Q: The target is alanyl-tRNA synthetase from Photobacterium.

Target sequence: MTERLYMATSELTGVAQLIRCEADETGYIAVLDATLFHPQGGGQPSDSGELENAEGKRATVLQVKEVDGVILHWLDVPLAPGAVKMHVNQAMRQRHAVLHSVGHVIGNLGQEYGWKPVKAHHWPDECRIEFTPEASCSDVEAADIEVRLSDLIAQGLTANTVTDEKGLRWVGFGELPPWPCGGTHLTSLSEVNGQVRVTTKVKKNKLIVKYTFESSPESQPG

Starting nanobody sequence: EVQLVESGGGLVQAGGSLRLFCAASGFTVSDYPISWLRQAPGKRREWVALIIKSGATAYADSVKDRFTISRDNAKNTVSLQMNSLKPEDTAIYFCARVDVTDEDKEVPSFDYWGQGTQVTVSS

A model of the two together, with the target as the first chain:
Amino acid sequence: MTERLYMATSELTGVAQLIRCEADETGYIAVLDATLFHPQGGGQPSDSGELENAEGKRATVLQVKEVDGVILHWLDVPLAPGAVKMHVNQAMRQRHAVLHSVGHVIGNLGQEYGWKPVKAHHWPDECRIEFTPEASCSDVEAADIEVRLSDLIAQGLTANTVTDEKGLRWVGFGELPPWPCGGTHLTSLSEVNGQVRVTTKVKKNKLIVKYTFESSPESQPG
Amino acid sequence: EVQLVESGGGLVQAGGSLRLFCAASGFTVSDYPISWLRQAPGKRREWVALIIKSGATAYADSVKDRFTISRDNAKNTVSLQMNSLKPEDTAIYFCARVDVTDEDKEVPSFDYWGQGTQVTVSS
């Protein structure tokens, strides 16, 4: 069983013991005693980053998956067992958390129009929430969702988080109901520093809301 | 067979208190997350409070520190204690069961609703 440090801390760097690293067809699979890397799940891709051993050798963590309570880290190069430093990619962690949090907001917004959310996908370039109609559903325009979402982001709604005894987190923002969250999320919608675009489509009695996020450029130097 | 029935609504003066009850039948209330929601005339339905299986609770910012959700497993009920009531709390209050089916691990919805109970707060 791998200790899941990412559940207890927001730190992106830390130390662990590399237990084993074995080649397979797809690369090198490393198991740590504890990890800061959030595995794939909760409708989003895994963290990425680097492991650095005591000799200064670095391996790129390409993806992370959980199998039967053990967290597997795919590396581009092998590392020997022993102490390692973990470096989680901050930009990717933040991007995934933005897309996940925005997806939950969109799910709640669709429900206000009488559309029941049934599936969510928060992968970059593939973000969507799928809905089925309730008896009194009404038409949903992408522009209306974008306006509402922009307003909620501008209010900077803060996360309400409850965690059950099994570590399942429930996350909502301000006046929006919390939902089970198996991935990463923002602490406030004020962290959405960029533009969210939304499109909608209704097919076969399903509403599909797709969304994209483009972060704002940094302030100009000088 | 699954039913949720709200009660306890009524007319109360601002600053007063009410306690709402949600009686569940056809399922065990402690096996599902249960929410209170409300809808004022001409407004969108708003979430108010949630109690999850573990008994942990969450509240909308507008009611935090004034409202308390609780569960009585022996009576198979959920209740909402509402204190320091304000005219803007006037609404029909609904309890709803959260749908946490295997098919959607990330964005559940509400699958069963009560008929609602009216709360009117006069100034």
């Amino acid at each position: 069983m791998t200790e899941r440090l990412y559940m207890a801390t927001s730190e992106l760097t830390g130390v662990a013991q590399l237990i084993r690293c074995e080649a397979d067809e797809t690369g090198y699979i490393a198991v740590l005693d504890a990890t800061l890397f959030h595995p794939q799940g909760g409708g989003q891709p895994s963290d990425s980053g680097e492991l650095e051993n005591a000799e200064g050798k670095r391996a790129t963590v390409l993806q992370v998956k959980e199998v039967d309570g053990v967290i597997l880290h795919w590396l581009d190069v092998p590392l020997a067992p022993g102490a390692v430093k973990m470096h989680v990619n901050q930009a990717m962690r933040q991007r995934h958390a933005v897309l996940h949090s925005v997806g939950h907001v969109i799910g709640n917004l669709g429900q206000e129009y009488g559309w029941k959310p049934v599936k969510a996908h928060h992968w970059p370039d593939e973000c969507r929430i799928e809905f089925t109609p309730e008896a009194s559903c009404s038409d949903v325009e992408a522009a209306d969702i974008e306006v509402r979402l922009s307003d909620l982001i501008a209010q900077g709604l803060t996360a309400n988080t409850v965690t059950d005894e099994k570590g399942l987190r429930w996350v909502g923002f301000g006046e929006l109901p919390p939902w089970p969250c198996g991935g990463t999320h923002l602490t406030s919608l004020s962290e959405v520093n960029g533009q969210v675009r939304v499109t909608t489509k209704v097919k076969k009695n399903k509403l599909i809301v797709k969304y994209t996020f483009e972060s704002s450029p940094e302030s100009q130097p000088g | 067979e699954v039913q949720l029935v709200e009660s306890g609504g009524g007319l109360v003066q601002a600053g007063g208190s009410l306690r709402l009850f949600c009686a569940a039948s056809g399922f065990t209330v402690s096996d599902y997350p249960i929410s209170w929601l409300r809808q004022a005339p001409g407004k969108r339905r708003e979430w108010v409070a949630l109690i999850i299986k573990s008994g942990a609770t969450a509240y909308a910012d507008s009611v935090k520190d004034r409202f308390t959700i609780s569960r009585d497993n022996a009576k198979n009920t959920v209740s909402l204690q509402m204190n320091s009531l304000k005219p803007e709390d006037t609404a029909i209050y609904f309890c709803a069961r959260v749908d946490v089916t295997d098919e959607d691990k990330e964005v559940p919805s509400f699958d069963y609703w009560g008929q609602g109970t009216q709360v009117t707060v006069s100034s």

All structures and binding outcomes here are computed predictions, not measurements.

Tell me if the binder edit P33->H compromises binding.

A: It doesn't; it strengthens predicted binding, and this variant becomes the reference. Proline and histidine at this CDR1 position both rest against target W170. An aromatic ring may suit that tryptophan better, though contacts also shift elsewhere: binder S54 reaches target E165, for example, while binder D99 loses its salt bridge to target K116.

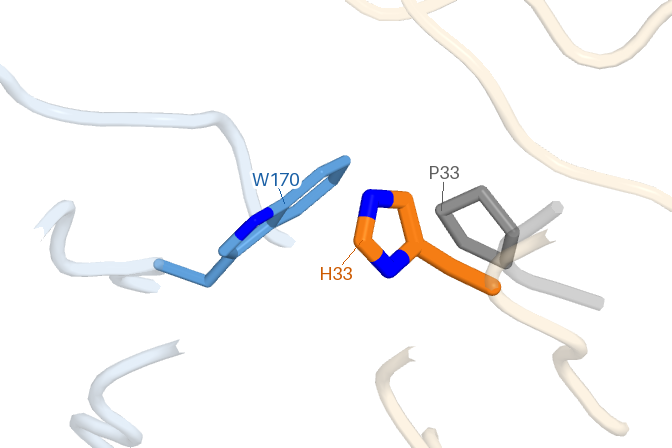
P33->H is shown beside target W170, with the old side chain gray, the new one orange and the target blue. Each close-up shows one of several predicted models, with close polar atoms joined by dashes; the description keeps to bonds found in a majority of the models.

Q: Is the effect of T57->S on affinity positive, negative, or null?

A: About null, as predicted, so the reference keeps T57. This CDR2 residue only grazes target V162, with or without threonine's methyl group, which suggests that the methyl contributes little.

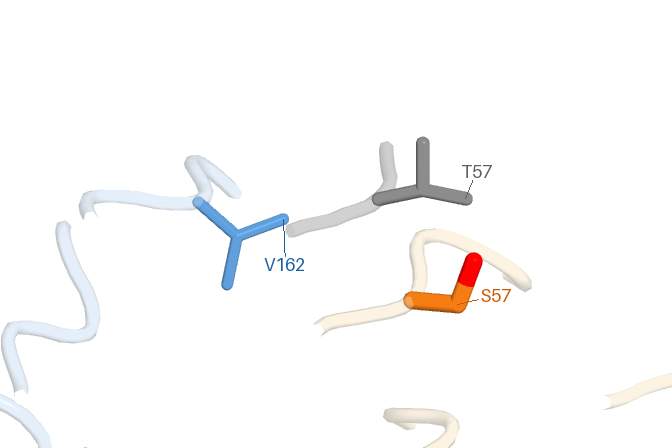
T57->S is shown with target V162.

Q: Is it true that L50->V would leave binding unaffected?

A: No, predicted binding drops sharply, and L50 stays. This CDR2 leucine lies against target W170 and P178. The valine variant yields no reliable pose, so its contacts are unknown, but the shorter side chain may be unable to fill the space beside those rings.

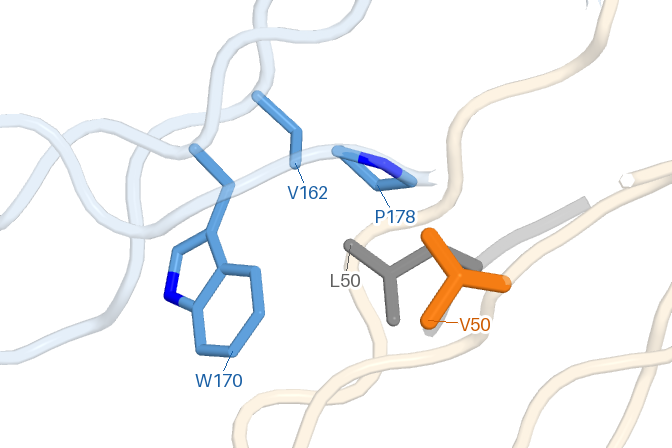
L50->V is shown with target V162, W170 and P178.

Q: Tell me if I52->A compromises binding.

A: Yes, modelled binding is severely compromised, and the edit is dropped. In CDR2, I52 sits against target V162, D164 and W170. With alanine, the binder cannot be placed with confidence. A lone methyl group probably covers too little of this patch.

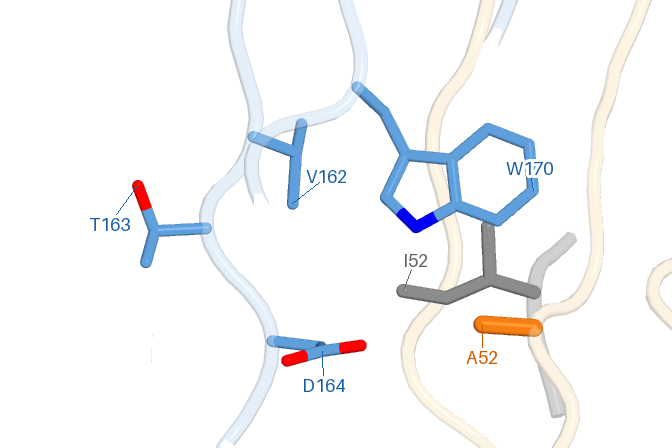
I52->A is shown with target V162, T163, D164 and W170.

Q: Is the effect of I52->F positive, negative, or null?

A: Strongly negative in the prediction, so I52 remains. Phenylalanine meets target V162, D164 and W170 just as isoleucine does, so the contacts alone don't explain the loss. Its broad, rigid ring may fit the same space less well.

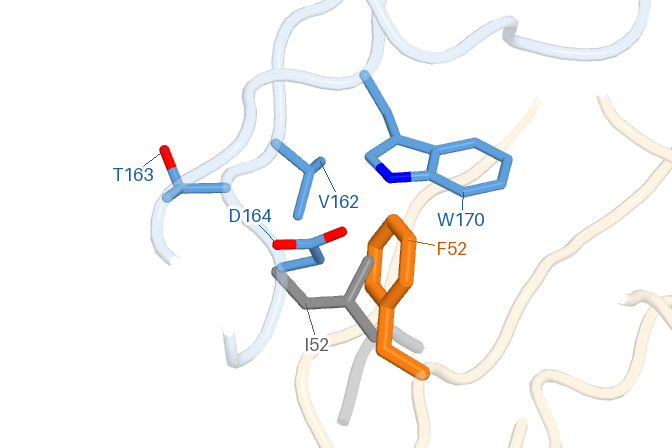
I52->F is shown with target V162, T163, D164 and W170.

Q: Is it true that D99->M would leave binding unaffected?

A: Yes, expected binding is essentially unaffected, and D99 is retained. This CDR3 aspartate has no lasting contact with the target in the current reference, and methionine finds none either. That may be why removing the charge matters so little.

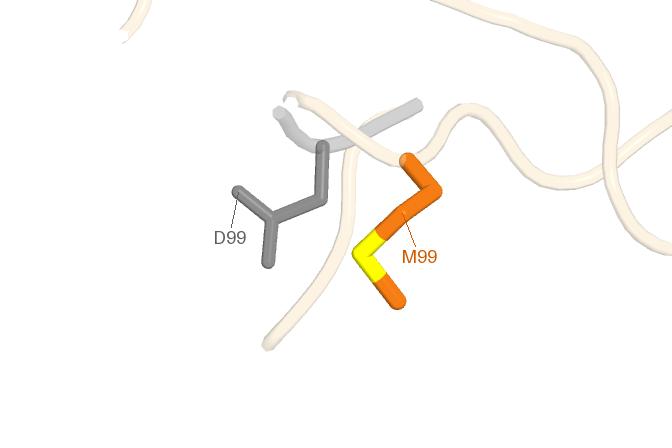
D99->M is shown with no target residue near enough to draw.

Q: Tell me if A56->I compromises binding.

A: No, predicted binding is intact but no better, so A56 stays. The CDR2 alanine brushes target V162 and T163, whereas isoleucine settles against target V162 and D164. Binder I52 loses those same partners, so the larger side chain seems to take over its neighbour's packing with little net gain.

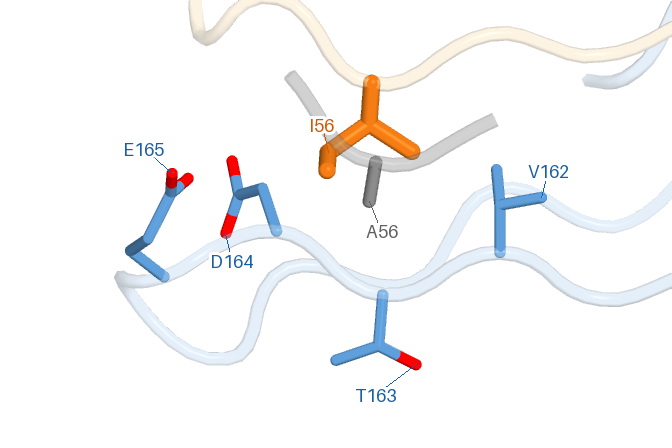
A56->I is shown with target V162, T163, D164 and E165.

Q: Is the effect of K105->W on affinity positive, negative, or null?

A: Negative, by a large predicted margin, and the reference stands. The CDR3 lysine only skims target P180, while tryptophan lies against target K119 and A120. Meanwhile, binder D61 loses its hydrogen bond to target N160, and binder V98 leaves target W170. Making room for the bulky ring may disturb how the binder sits.

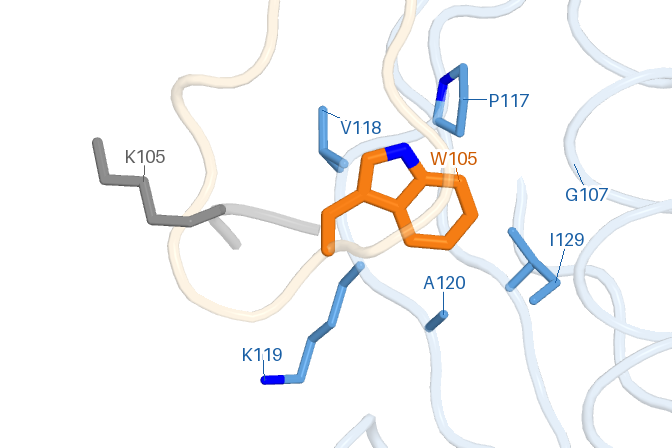
K105->W is shown with target G107, P117, V118, K119, A120 and I129, with the old binder overlaid on the new pose.

Q: Would V107->I leave binding unaffected?

A: Yes, essentially, according to the prediction, so V107 is kept. This CDR3 valine already nestles against target P117, V118, K119 and W179. Isoleucine keeps these and adds target A120, while binder I52 loses target V162 and binder V98 loses target W170. Either branched hydrophobic side chain appears adequate here.

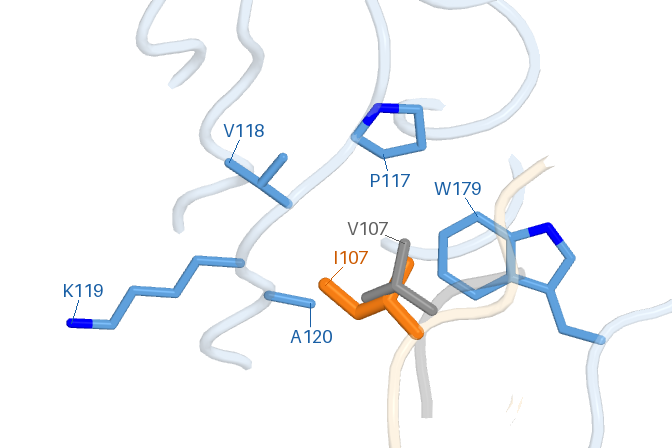
V107->I is shown with target P117, V118, K119, A120 and W179.

Q: Tell me if A58->L compromises binding.

A: It doesn't; computed binding strengthens, and L58 joins H33 in the reference. Alanine at this CDR2 position reaches only target V162, while leucine extends across target N160, T161, V162 and P178. This broader packing probably outweighs the contacts lost between binder I52 and target V162, and between binder S54 and target E165.

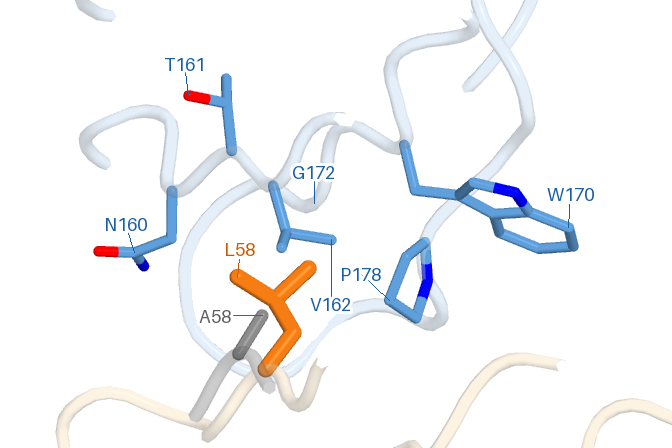
A58->L is shown with target N160, T161, V162, W170, G172 and P178.

Q: Is the effect of P108->A positive, negative, or null?

A: Positive for predicted affinity, so A108 is carried forward. The CDR3 proline rests on target W170, W179 and P180. Alanine keeps only the packing against W179, but gains backbone hydrogen bonds to target Q111 and W179. Proline lacks an amide hydrogen and restricts the backbone, so replacing it plausibly lets the loop form these bonds. Binder D99 also regains its salt bridge to target K116, and binder S109 trades packing against that lysine for a hydrogen bond.

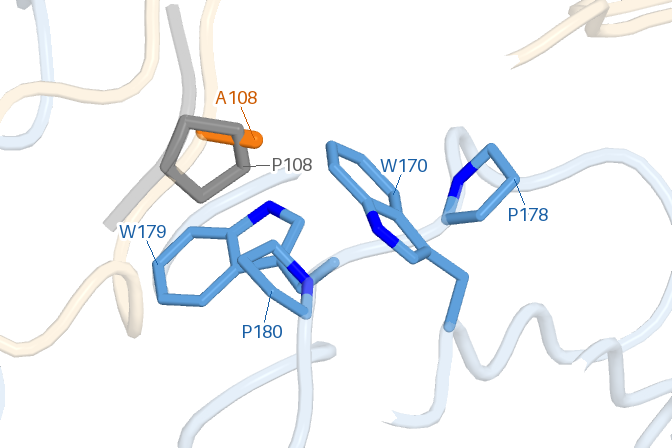
P108->A is shown with target W170, P178, W179 and P180.

Q: Is it true that K105->P would leave binding unaffected?

A: Yes, modelled binding is about the same, and the reference is unchanged. Proline, like lysine, makes only glancing contact with target P180. Binder D104 picks up contacts with target K119 and A120, while binder S109 loses its hydrogen bond to target K116, and these shifts may offset each other.

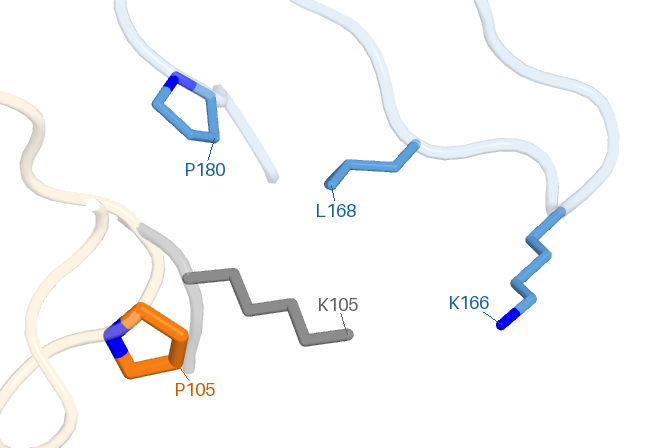
K105->P is shown with target K166, L168 and P180.

Q: Tell me if K105->A compromises binding.

A: No, binding is predicted to hold level, so K105 stays. Alanine exchanges lysine's light touch on target P180 for packing against target A120. Taken together, the rounds at this position suggest that the positive charge is dispensable and compact residues fit, while tryptophan is too bulky.

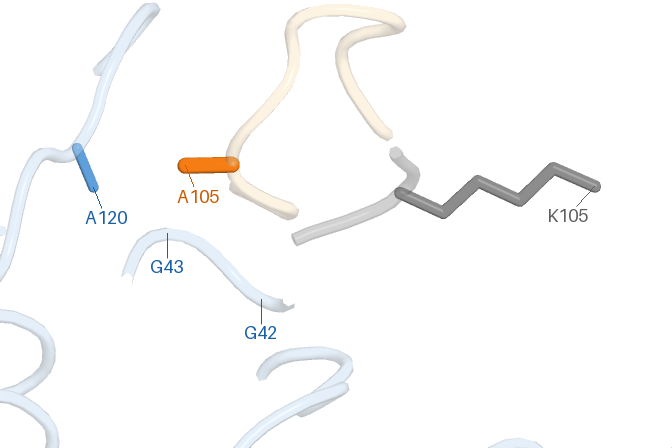
K105->A is shown with target G42, G43 and A120, with the old binder overlaid on the new pose.

Q: Is the effect of I52->T on affinity positive, negative, or null?

A: Roughly null in the prediction, and I52 is retained. In this reference, isoleucine touches target D164 and W170. Threonine keeps W170, while binder A56 moves against target V162 and D164. Since alanine and phenylalanine both fare badly, a medium-sized, beta-branched shape may matter more than being wholly nonpolar. Those rounds use a reference without L58 and A108, however, so the background could also explain the tolerance.

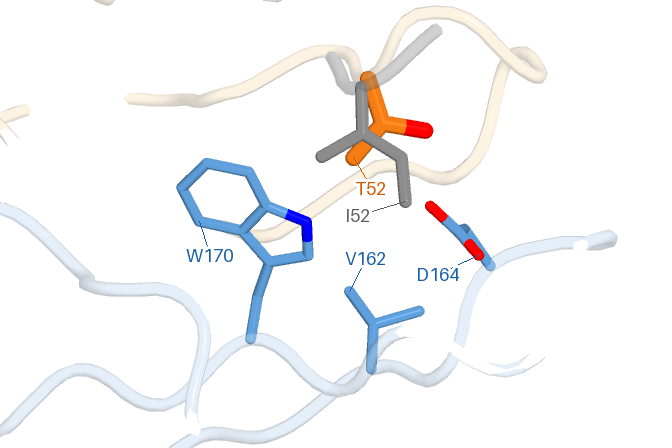
I52->T is shown with target V162, D164 and W170.

Q: Which design ranks highest overall?

A: The one combining P33->H, A58->L and P108->A. It is predicted to bind far better than the start, and its interface is modelled with confidence.

Its sequence is: EVQLVESGGGLVQAGGSLRLFCAASGFTVSDYHISWLRQAPGKRREWVALIIKSGATLYADSVKDRFTISRDNAKNTVSLQMNSLKPEDTAIYFCARVDVTDEDKEVASFDYWGQGTQVTVSS

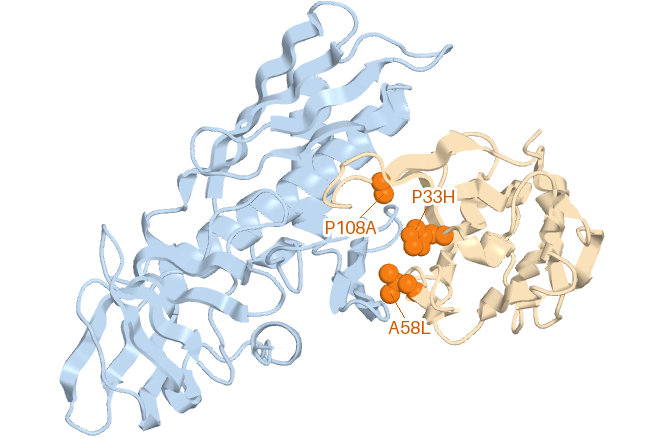
The final complex is shown with the target pale blue, the binder pale orange and the side chains that differ from the start as orange spheres.

Q: What does this target want from a binder?

A: The predictions favor well-fitted packing around target W170 and the nearby stretch from P177 to P180. On the binder, that means histidine over proline at 33, leucine at 50, a medium branched residue such as isoleucine or threonine at 52, and leucine at 58 to span target N160 to V162 and P178. In CDR3, they favor valine or isoleucine at 107, and alanine over proline at 108, where the backbone can then hydrogen-bond to the target.

Other modelled contacts surround this core: binder W47 lies along target E175 to P178, binder R44 pairs with target E112, and binder D61 and K64 hydrogen-bond to target N160. No round tests how much these matter.

The predictions argue against shortening binder L50 to valine, placing alanine or phenylalanine at 52, or putting tryptophan at 105. The edits at 56, 57 and 99 make little difference. An added contact alone is a poor guide, since it may displace a neighbour's packing, so each edit is best judged across the whole interface.